A nanobody against a Holophagaceae DUF4154 domain-containing protein

The starting design was a nanobody modelled against a DUF4154 domain-containing protein from Holophagaceae, which it met with both its CDR loops and its framework. All structures and binding outcomes here were computed, and none was measured.

Target sequence: MRFTRFALPCLLSVLPLAGGELPVEAQAKFIKILAISAGSPGRLACNDPAVMAQLAKMGFTHDPAAKVAWAANEGEVRSLKAPGRLIICGKLELLMAGGSAAIVDESGKPSIYLSMLNLSNTGVTLSDAVLKIAKRL

Starting binder: EVQLVESGGGLVQAGESLRLSCAASGSDSKFDLMGWYRQPPGKQREGVAAIMKDGRTIYAESVKGRFAISKANAKNTVYLQMNSLRPEDTAVYYCKVRANDRGYWGQGTQVTVSS

Predicted complex (target, then binder):
């Protein structure tokens, strides 16, 4: 009697990544750039274990009271909102929900978008280097 | 300087539609962004929809599928079609445009949705 054990099927995802999300390693690099620019080197509020693990490799520590936060979805944008807090996101539509900055993939290139309304509401000043390369909404 | 004139606000019942218009005057400028923001009673101003220079649109999740943003470049005008209105859509709606490094805001138009 011949039984062939079949290997686990490799499911091909036929759906593209939700347009404009970067891989987590690249996200962490740009989160670091924004956090340093915002005057919060080495600290942010981040409840996403995968993002925080990458940031930890770059010397960042989770701090629930930090002046910079990462929000993965609209619920987190709302719950992480605090006076003077810059909220970094991975999707453009989260800027409409109150996010301060979005780091997105545009045709294979990372782009930083700033909500000028939400950024001004934080009172946070970003470095000239970030302001020069960022796109504004 | 850019001046913005909003129109089309008003009082409607839940389930009805409104169309907001915002005409930008002050020239030949190509706008990097045209959009709509709203301020609900007792809350901070929030984004509703935006249309970028290249035609890409973004929407707040709460309005996605109900609201549609469009523009008429020849008229420097942005529109917001608001369908299936709900009482929580009640707000002052502000037009915003972005030219060069400057953002410009309209004076706002009231939208009130009664249940």
């Amino acid at each position: 009697m011949r039984f062939t054990r079949f290997a686990l099927p490799c499911l091909l995802s036929v759906l593209p990544l939700a347009g404009g999300e970067l891989p987590v390693e690249a996200q962490a690099k740009f989160i670091k750039i924004l956090a340093i620019s915002a005057g919060s080197p080495g600290r942010l509020a981040c409840n996403d274990p995968a993002v925080m693990a990458q940031l930890a490799k770059m010397g960042f520590t989770h701090d629930p009271a930090a002046k910079v936060a990462w929000a993965a979805n609209e619920g987190e944008v709302r719950s992480l909102k605090a006076p003077g807090r810059l909220i970094i996101c991975g999707k453009l539509e989260l800027l409409m929900a109150g996010g301060s900055a979005a780091i997105v993939d545009e045709s294979g290139k990372p782009s930083i978008y700033l909500s000028m309304l939400n950024l001004s509401n934080t009172g946070v000043t970003l470095s000239d280097a970030v302001l020069k390369i960022a796109k504004r909404l | 300087e850019v001046q913005l004139v909003e129109s089309g606000g008003g009082l409607v019942q839940a389930g009805e539609s409104l169309r907001l218009s915002c005409a930008a005057s002050g020239s030949d400028s190509k706008f990097d962004l045209m959009g709509w923001y709203r301020q609900p009673p007792g809350k901070q101003r929030e984004g509703v929809a935006a249309i970028m220079k290249d035609g890409r649109t973004i929407y707040a999740e709460s309005v996605k599928g109900r609201f549609a943003i469009s523009k008429a470049n020849a008229k420097n005008t942005v529109y917001l079609q608001m369908n299936s209105l709900r009482p929580e859509d009640t707000a002052v709606y502000y037009c915003k445009v972005r030219a060069n490094d400057r953002g410009y805001w309209g004076q706002g138009t009231q939208v009130t949705v009664s249940s």

Residues are numbered sequentially along each chain, without an antibody scheme. In the binder's CDR2, R56 formed a salt bridge with target E106 and a hydrogen bond to target Y113, while I58 lay against target L92 and M96. The target's last residues, R136 and L137, met binder L33, K96 and R98. In the framework, Y37 and R45 rested on target L117, G47 shared a backbone hydrogen bond with target M96, and E61 sat near the like charge of target E74.

Each mutant was made from, and compared with, the incumbent, the best binder so far.

1. Introducing I58T+Y59L+K96Y was predicted to lower binding. Binder K96 had hydrogen-bonded to the backbone of target L137, whereas tyrosine only leaned on that residue. Threonine at 58 left target L92 and met E93, M96 and A97. The whole pose changed, so no single contact could be blamed.

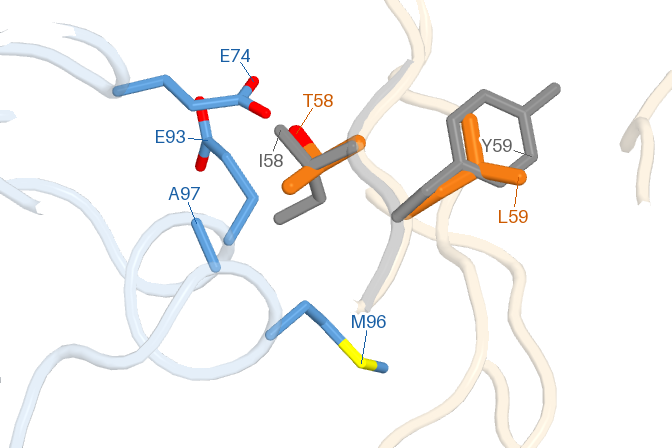
I58T and Y59L near target E74, E93, M96 and A97, with the old binder laid onto the new pose (old side chains gray, new orange, target blue). The close-ups each come from a single predicted structure, whose polar contacts are dashed; the description keeps to bonds found in a majority of the models.

2. The mutant M52L+D101S was predicted to bind more strongly than the incumbent and replaced it. Methionine had only grazed target L137; leucine settled against it, as did binder R98. Serine gave up a marginal contact with target R136. Better nonpolar contact around the target's terminal leucine was a plausible cause.

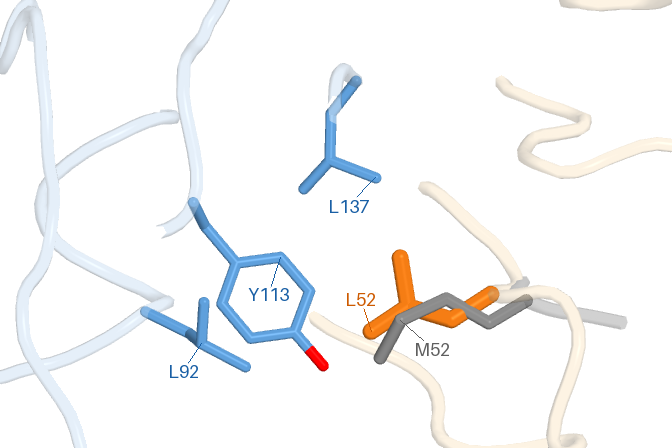
M52L with target L92, Y113 and L137.

3. R56K+I58V+Y59S: a far worse binder by prediction. The mutant could not be placed reliably, leaving its contacts unknown. Lysine keeps the charge but lacks arginine's flat, multiply hydrogen-bonding head, which may have been needed to engage target E106 and Y113 together.

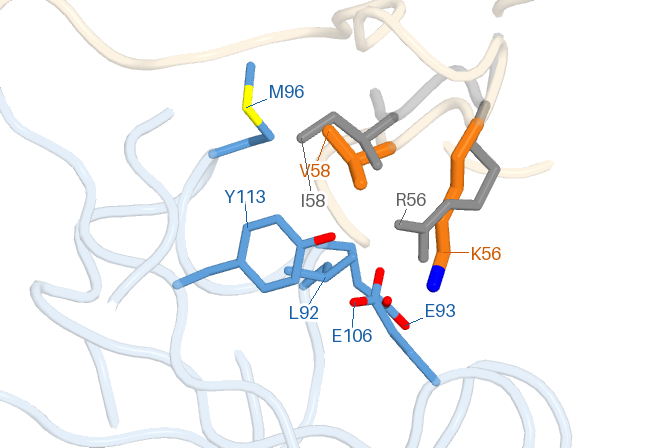
R56K and I58V with target L92, E93, M96, E106 and Y113.

4. Introducing A50W+R56L+Y59N sharply lowered predicted binding, and no dependable pose emerged. Leucine could not reproduce the salt bridge to target E106, and tryptophan may have been too bulky where alanine had just reached target M96.

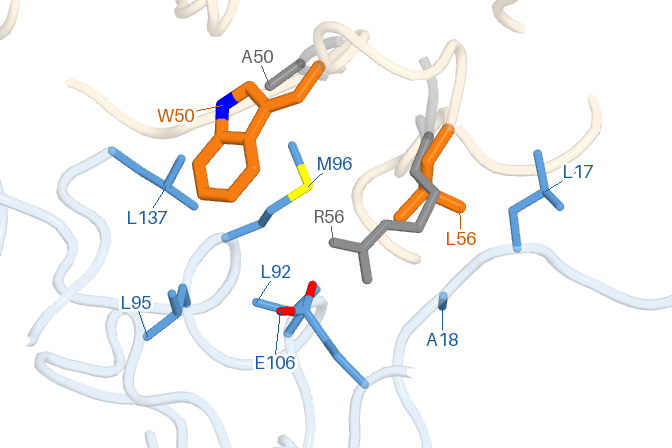
R56L and A50W amid target residues including L92, M96, E106 and L137.

5. The mutant K53D+R98T+G103E bound more strongly in the model and was carried forward. Binder E103 reached target M116, where glycine had offered nothing, and I58 added target E93. Against this, T98 kept only a faint contact with target R136, binder L52 loosened from target L137, and binder Y37 and W105 left target L117. Position 53 made no lasting contact. This mixed balance did not readily explain the gain.

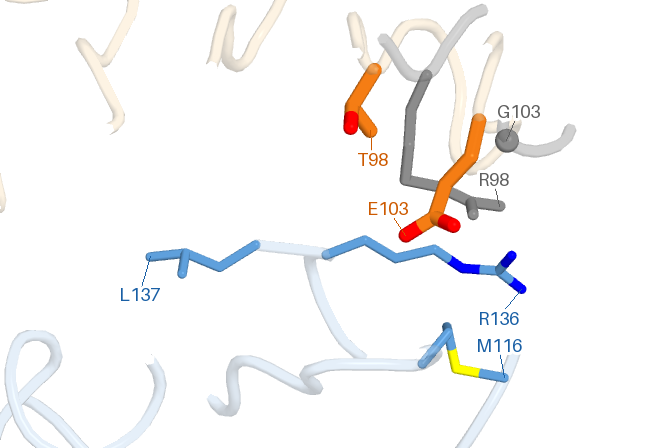
R98T and G103E with target M116, R136 and L137.

6. R56G+Y59D+E103N: a much poorer predicted binder, with no trustworthy placement. Glycine removed the side chain that had paired with target E106, and asparagine shortened the one lying on target M116. Either could have contributed, as could the new charge at 59.

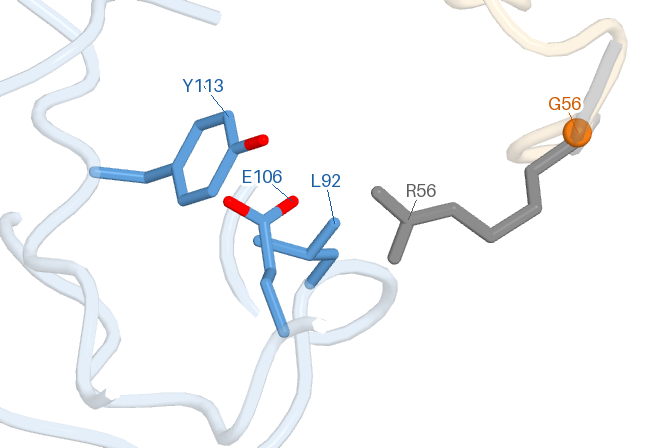
R56G with target L92, E106 and Y113, the mutant laid onto the earlier design's pose.

7. Introducing I58V+A99I raised computed binding, and both mutations were kept. Valine, one carbon smaller, met the same target L92, E93 and M96 as isoleucine, while position 99 had no stable contact before or after. The contacts left the improvement unexplained, but valine itself was evidently tolerated, despite its presence in mutant 3.

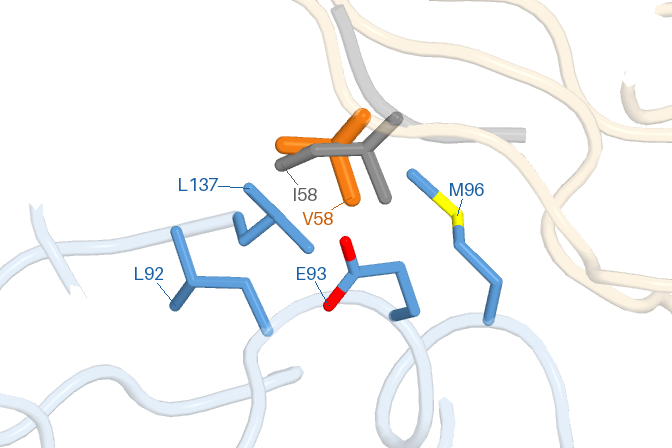
I58V with target L92, E93, M96 and L137.

8. The mutant L33T+L52Y+R56L was expected to bind far more weakly, and its position on the target was uncertain. Leucine at 56 could make neither polar bond to target E106 and Y113. The other mutations put hydroxyl groups where two leucines had bordered nonpolar target L137, possibly adding to the cost.

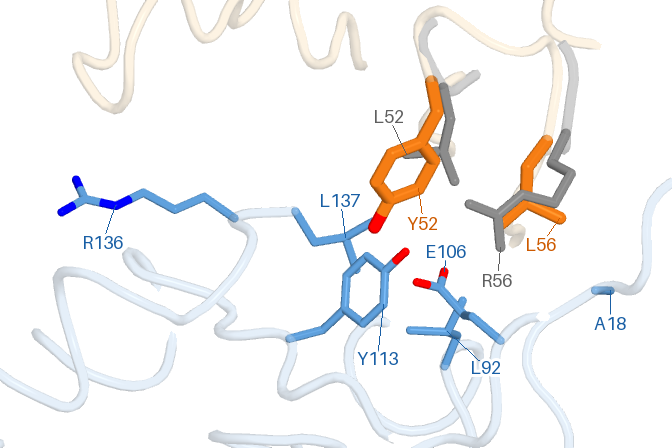
L52Y and R56L amid target residues including L92, E106, Y113 and L137.

9. V58I+Y59E: a far worse binder in the model. Isoleucine kept target L92 and M96 but exchanged E93 for L137. Glutamate, like the tyrosine before it, only brushed target E93 and M96, though a negative charge near E93 may have been repelled.

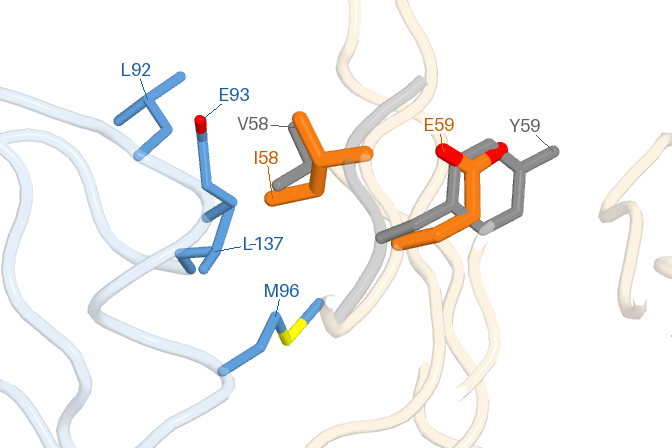
V58I and Y59E with target L92, E93, M96 and L137.

10. Introducing F31I+V58F was predicted to lower binding greatly. Phenylalanine at 58 lost target M96 and reached L137, while binder E61 pressed against the similarly charged target E74. Position 31 made no lasting contact, so a poor fit of the large ring at 58 seemed the likelier cause.

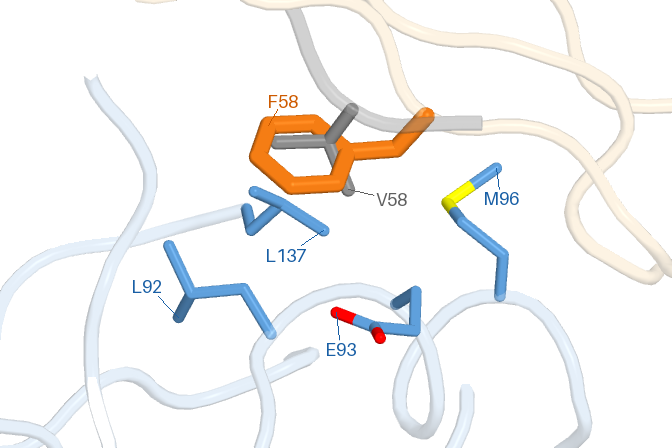
V58F with target L92, E93, M96 and L137.

11. The mutant L33Y+V58I was computed to bind far more weakly. Tyrosine maintained contact with target L137, but isoleucine lost target E93, and binder D54 came near the like charge of target E106. Renewed contacts of binder Y37 with target L117 and binder L52 with target L137 apparently did not compensate.

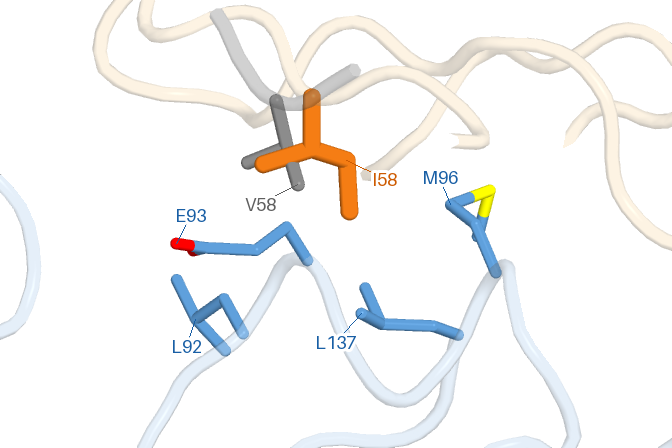
V58I with target L92, E93, M96 and L137.

12. F31I+L33V+D54S: a better predicted binder, and the new incumbent. The smaller V33 drew back from target L137, which binder A50 now met. Binder R56 gave up its salt bridge to target E106; it now lay along target L92, hydrogen-bonded to the G19 backbone and paired with E93. Positions 31 and 54 had no stable contacts, though serine removed a charge. The rearrangement may have seated CDR2 better, but no one mutation could be credited.

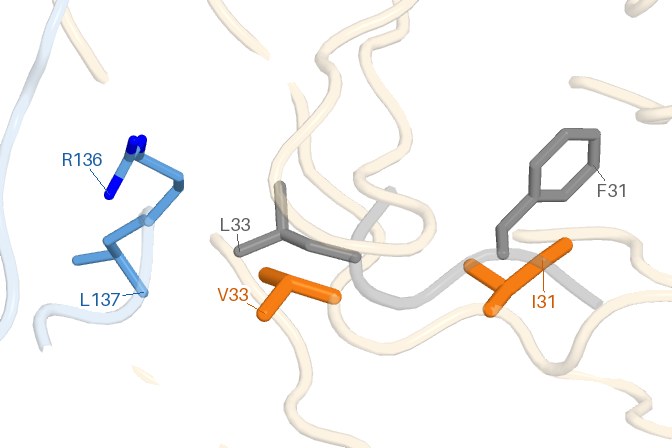
L33V and F31I with target R136 and L137.

13. Introducing S101D+E103L cut predicted binding severely, although aspartate gained a salt bridge to target R136. Leucine kept target M116 but lost R136. Binder Y37 lost its hydrogen bond to the target L137 backbone, and binder R56 its salt bridge to target E93. These losses seemingly outweighed both the new ion pair and added contacts with target L117 and Y113.

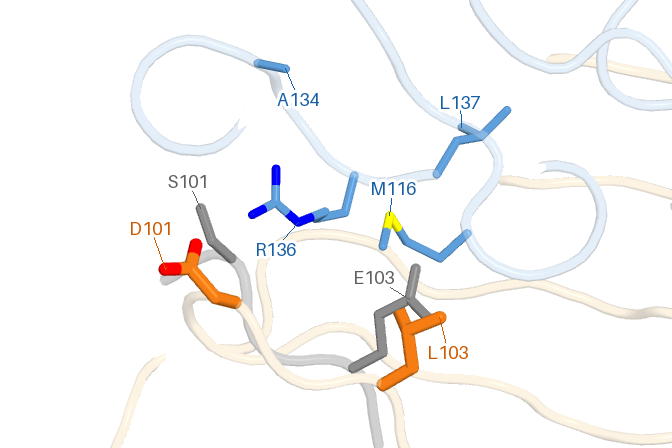
E103L and S101D with target M116, A134, R136 and L137.

14. The mutant V33L+V58L was predicted to bind more weakly. Both leucines reached target L137, and L58 left target M96. Binder A50 lost target L137 and binder R56 its bond to target G19, suggesting that the added bulk undid part of the arrangement seen in mutant 12.

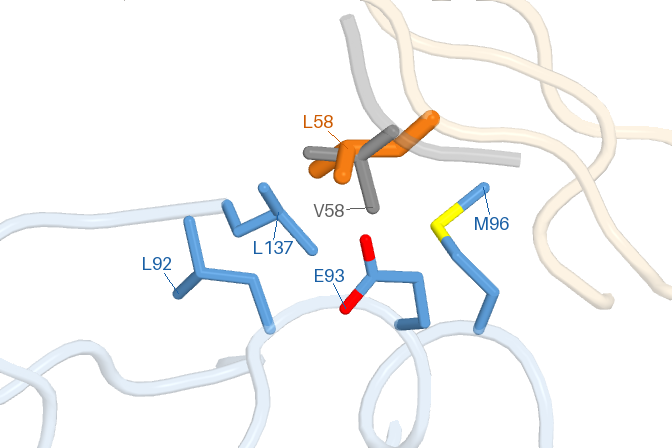
V58L with target L92, E93, M96 and L137.

15. R56D+Y59E+S101R: a worse binder by computation. The short, acidic D56 kept none of arginine's contacts with target G19, L92 and E93, and position 59 remained peripheral. Binder R101 lay against target K132 and hydrogen-bonded to its backbone, apparently too little to offset the loss.

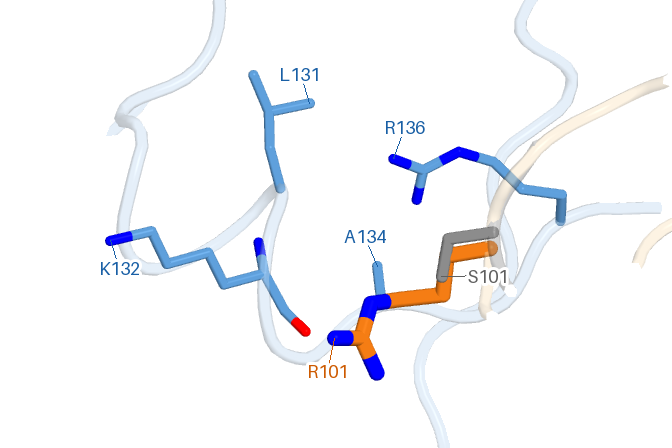
S101R with target L131, K132, A134 and R136.

16. Introducing R56K+E103W lowered modelled binding steeply. Tryptophan retained target M116 and R136, and contacts appeared elsewhere with target L117 and Y113. Lysine kept target L92 but lost the polar bonds to G19 and E93. Positive charge alone thus seemed insufficient at 56, though removing the acid beside target R136 may also have mattered.

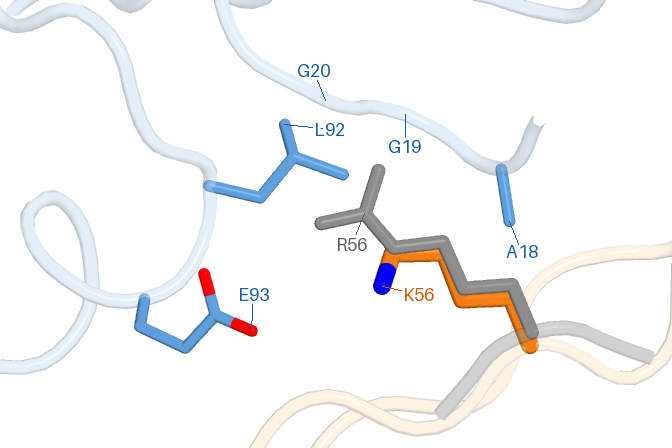
R56K with target A18, G19, G20, L92 and E93.

17. The mutant V58L+T98D+S101R was expected to bind more weakly. Aspartate touched target R136 as threonine had, without a salt bridge, and R101 added backbone-mediated hydrogen bonds with target K132 and R136. As in mutant 14, L58 traded target M96 for L137, while binder A50 lost target L137 and binder R56 lost target G19. The repetition pointed to the shared leucine.

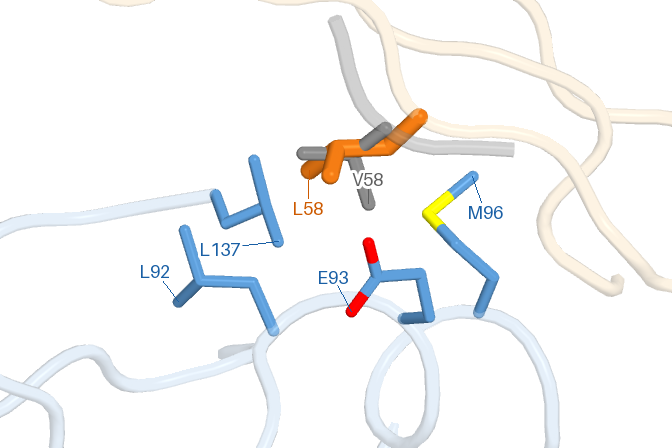
V58L with target L92, E93, M96 and L137.

18. L52V+R56P: a worse predicted binder. Valine made firmer contact with target Y113, but proline, which cannot donate hydrogen bonds, kept none of arginine's hold on target G19, L92 and E93. That loss probably dominated.

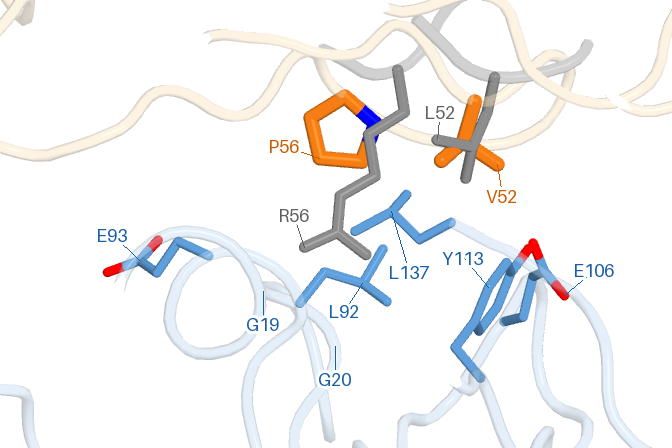
L52V and R56P amid target residues including G19, L92, E93 and Y113.

The best design was mutant 12, predicted to bind far better than the start and modelled with a confident interface. It carried F31I+L33V+M52L+K53D+D54S+I58V+R98T+A99I+D101S+G103E.

Final binder: EVQLVESGGGLVQAGESLRLSCAASGSDSKIDVMGWYRQPPGKQREGVAAILDSGRTVYAESVKGRFAISKANAKNTVYLQMNSLRPEDTAVYYCKVTINSREYWGQGTQVTVSS

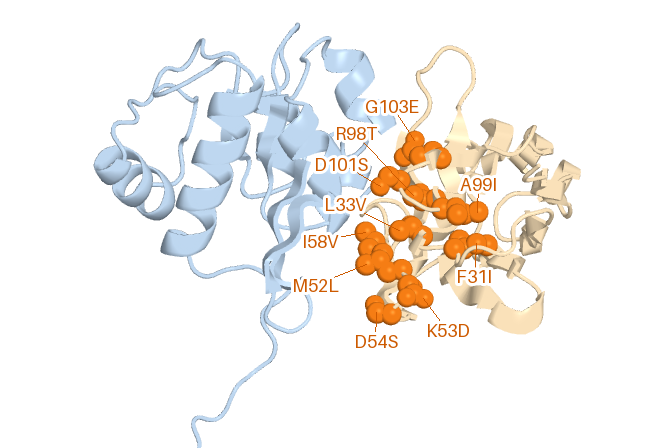
The final complex, with the target pale blue, the binder pale orange and side chains that differ from the start as orange spheres.

Because every mutant combined mutations, the target's preferences remained inferences. The predictions favored arginine at binder position 56, able to span target G19, L92 and E93, and a compact valine at 58 against target L92, E93 and M96. They favored holding target L137 with binder A50 and hydrogen bonds from Y37 and K96 to its backbone, with modest aliphatic residues nearby at 33 and 52. Binder T98 and E103 suited target R136, the glutamate also covering target M116, while binder R45 covered target L117.

The predictions disfavored every mutant that replaced binder R56, even with lysine, or enlarged V58. The same held for replacing E103 or Y59, despite the tyrosine's light contacts. New polar bonds from position 101 brought no net predicted gain when R56 lost its own.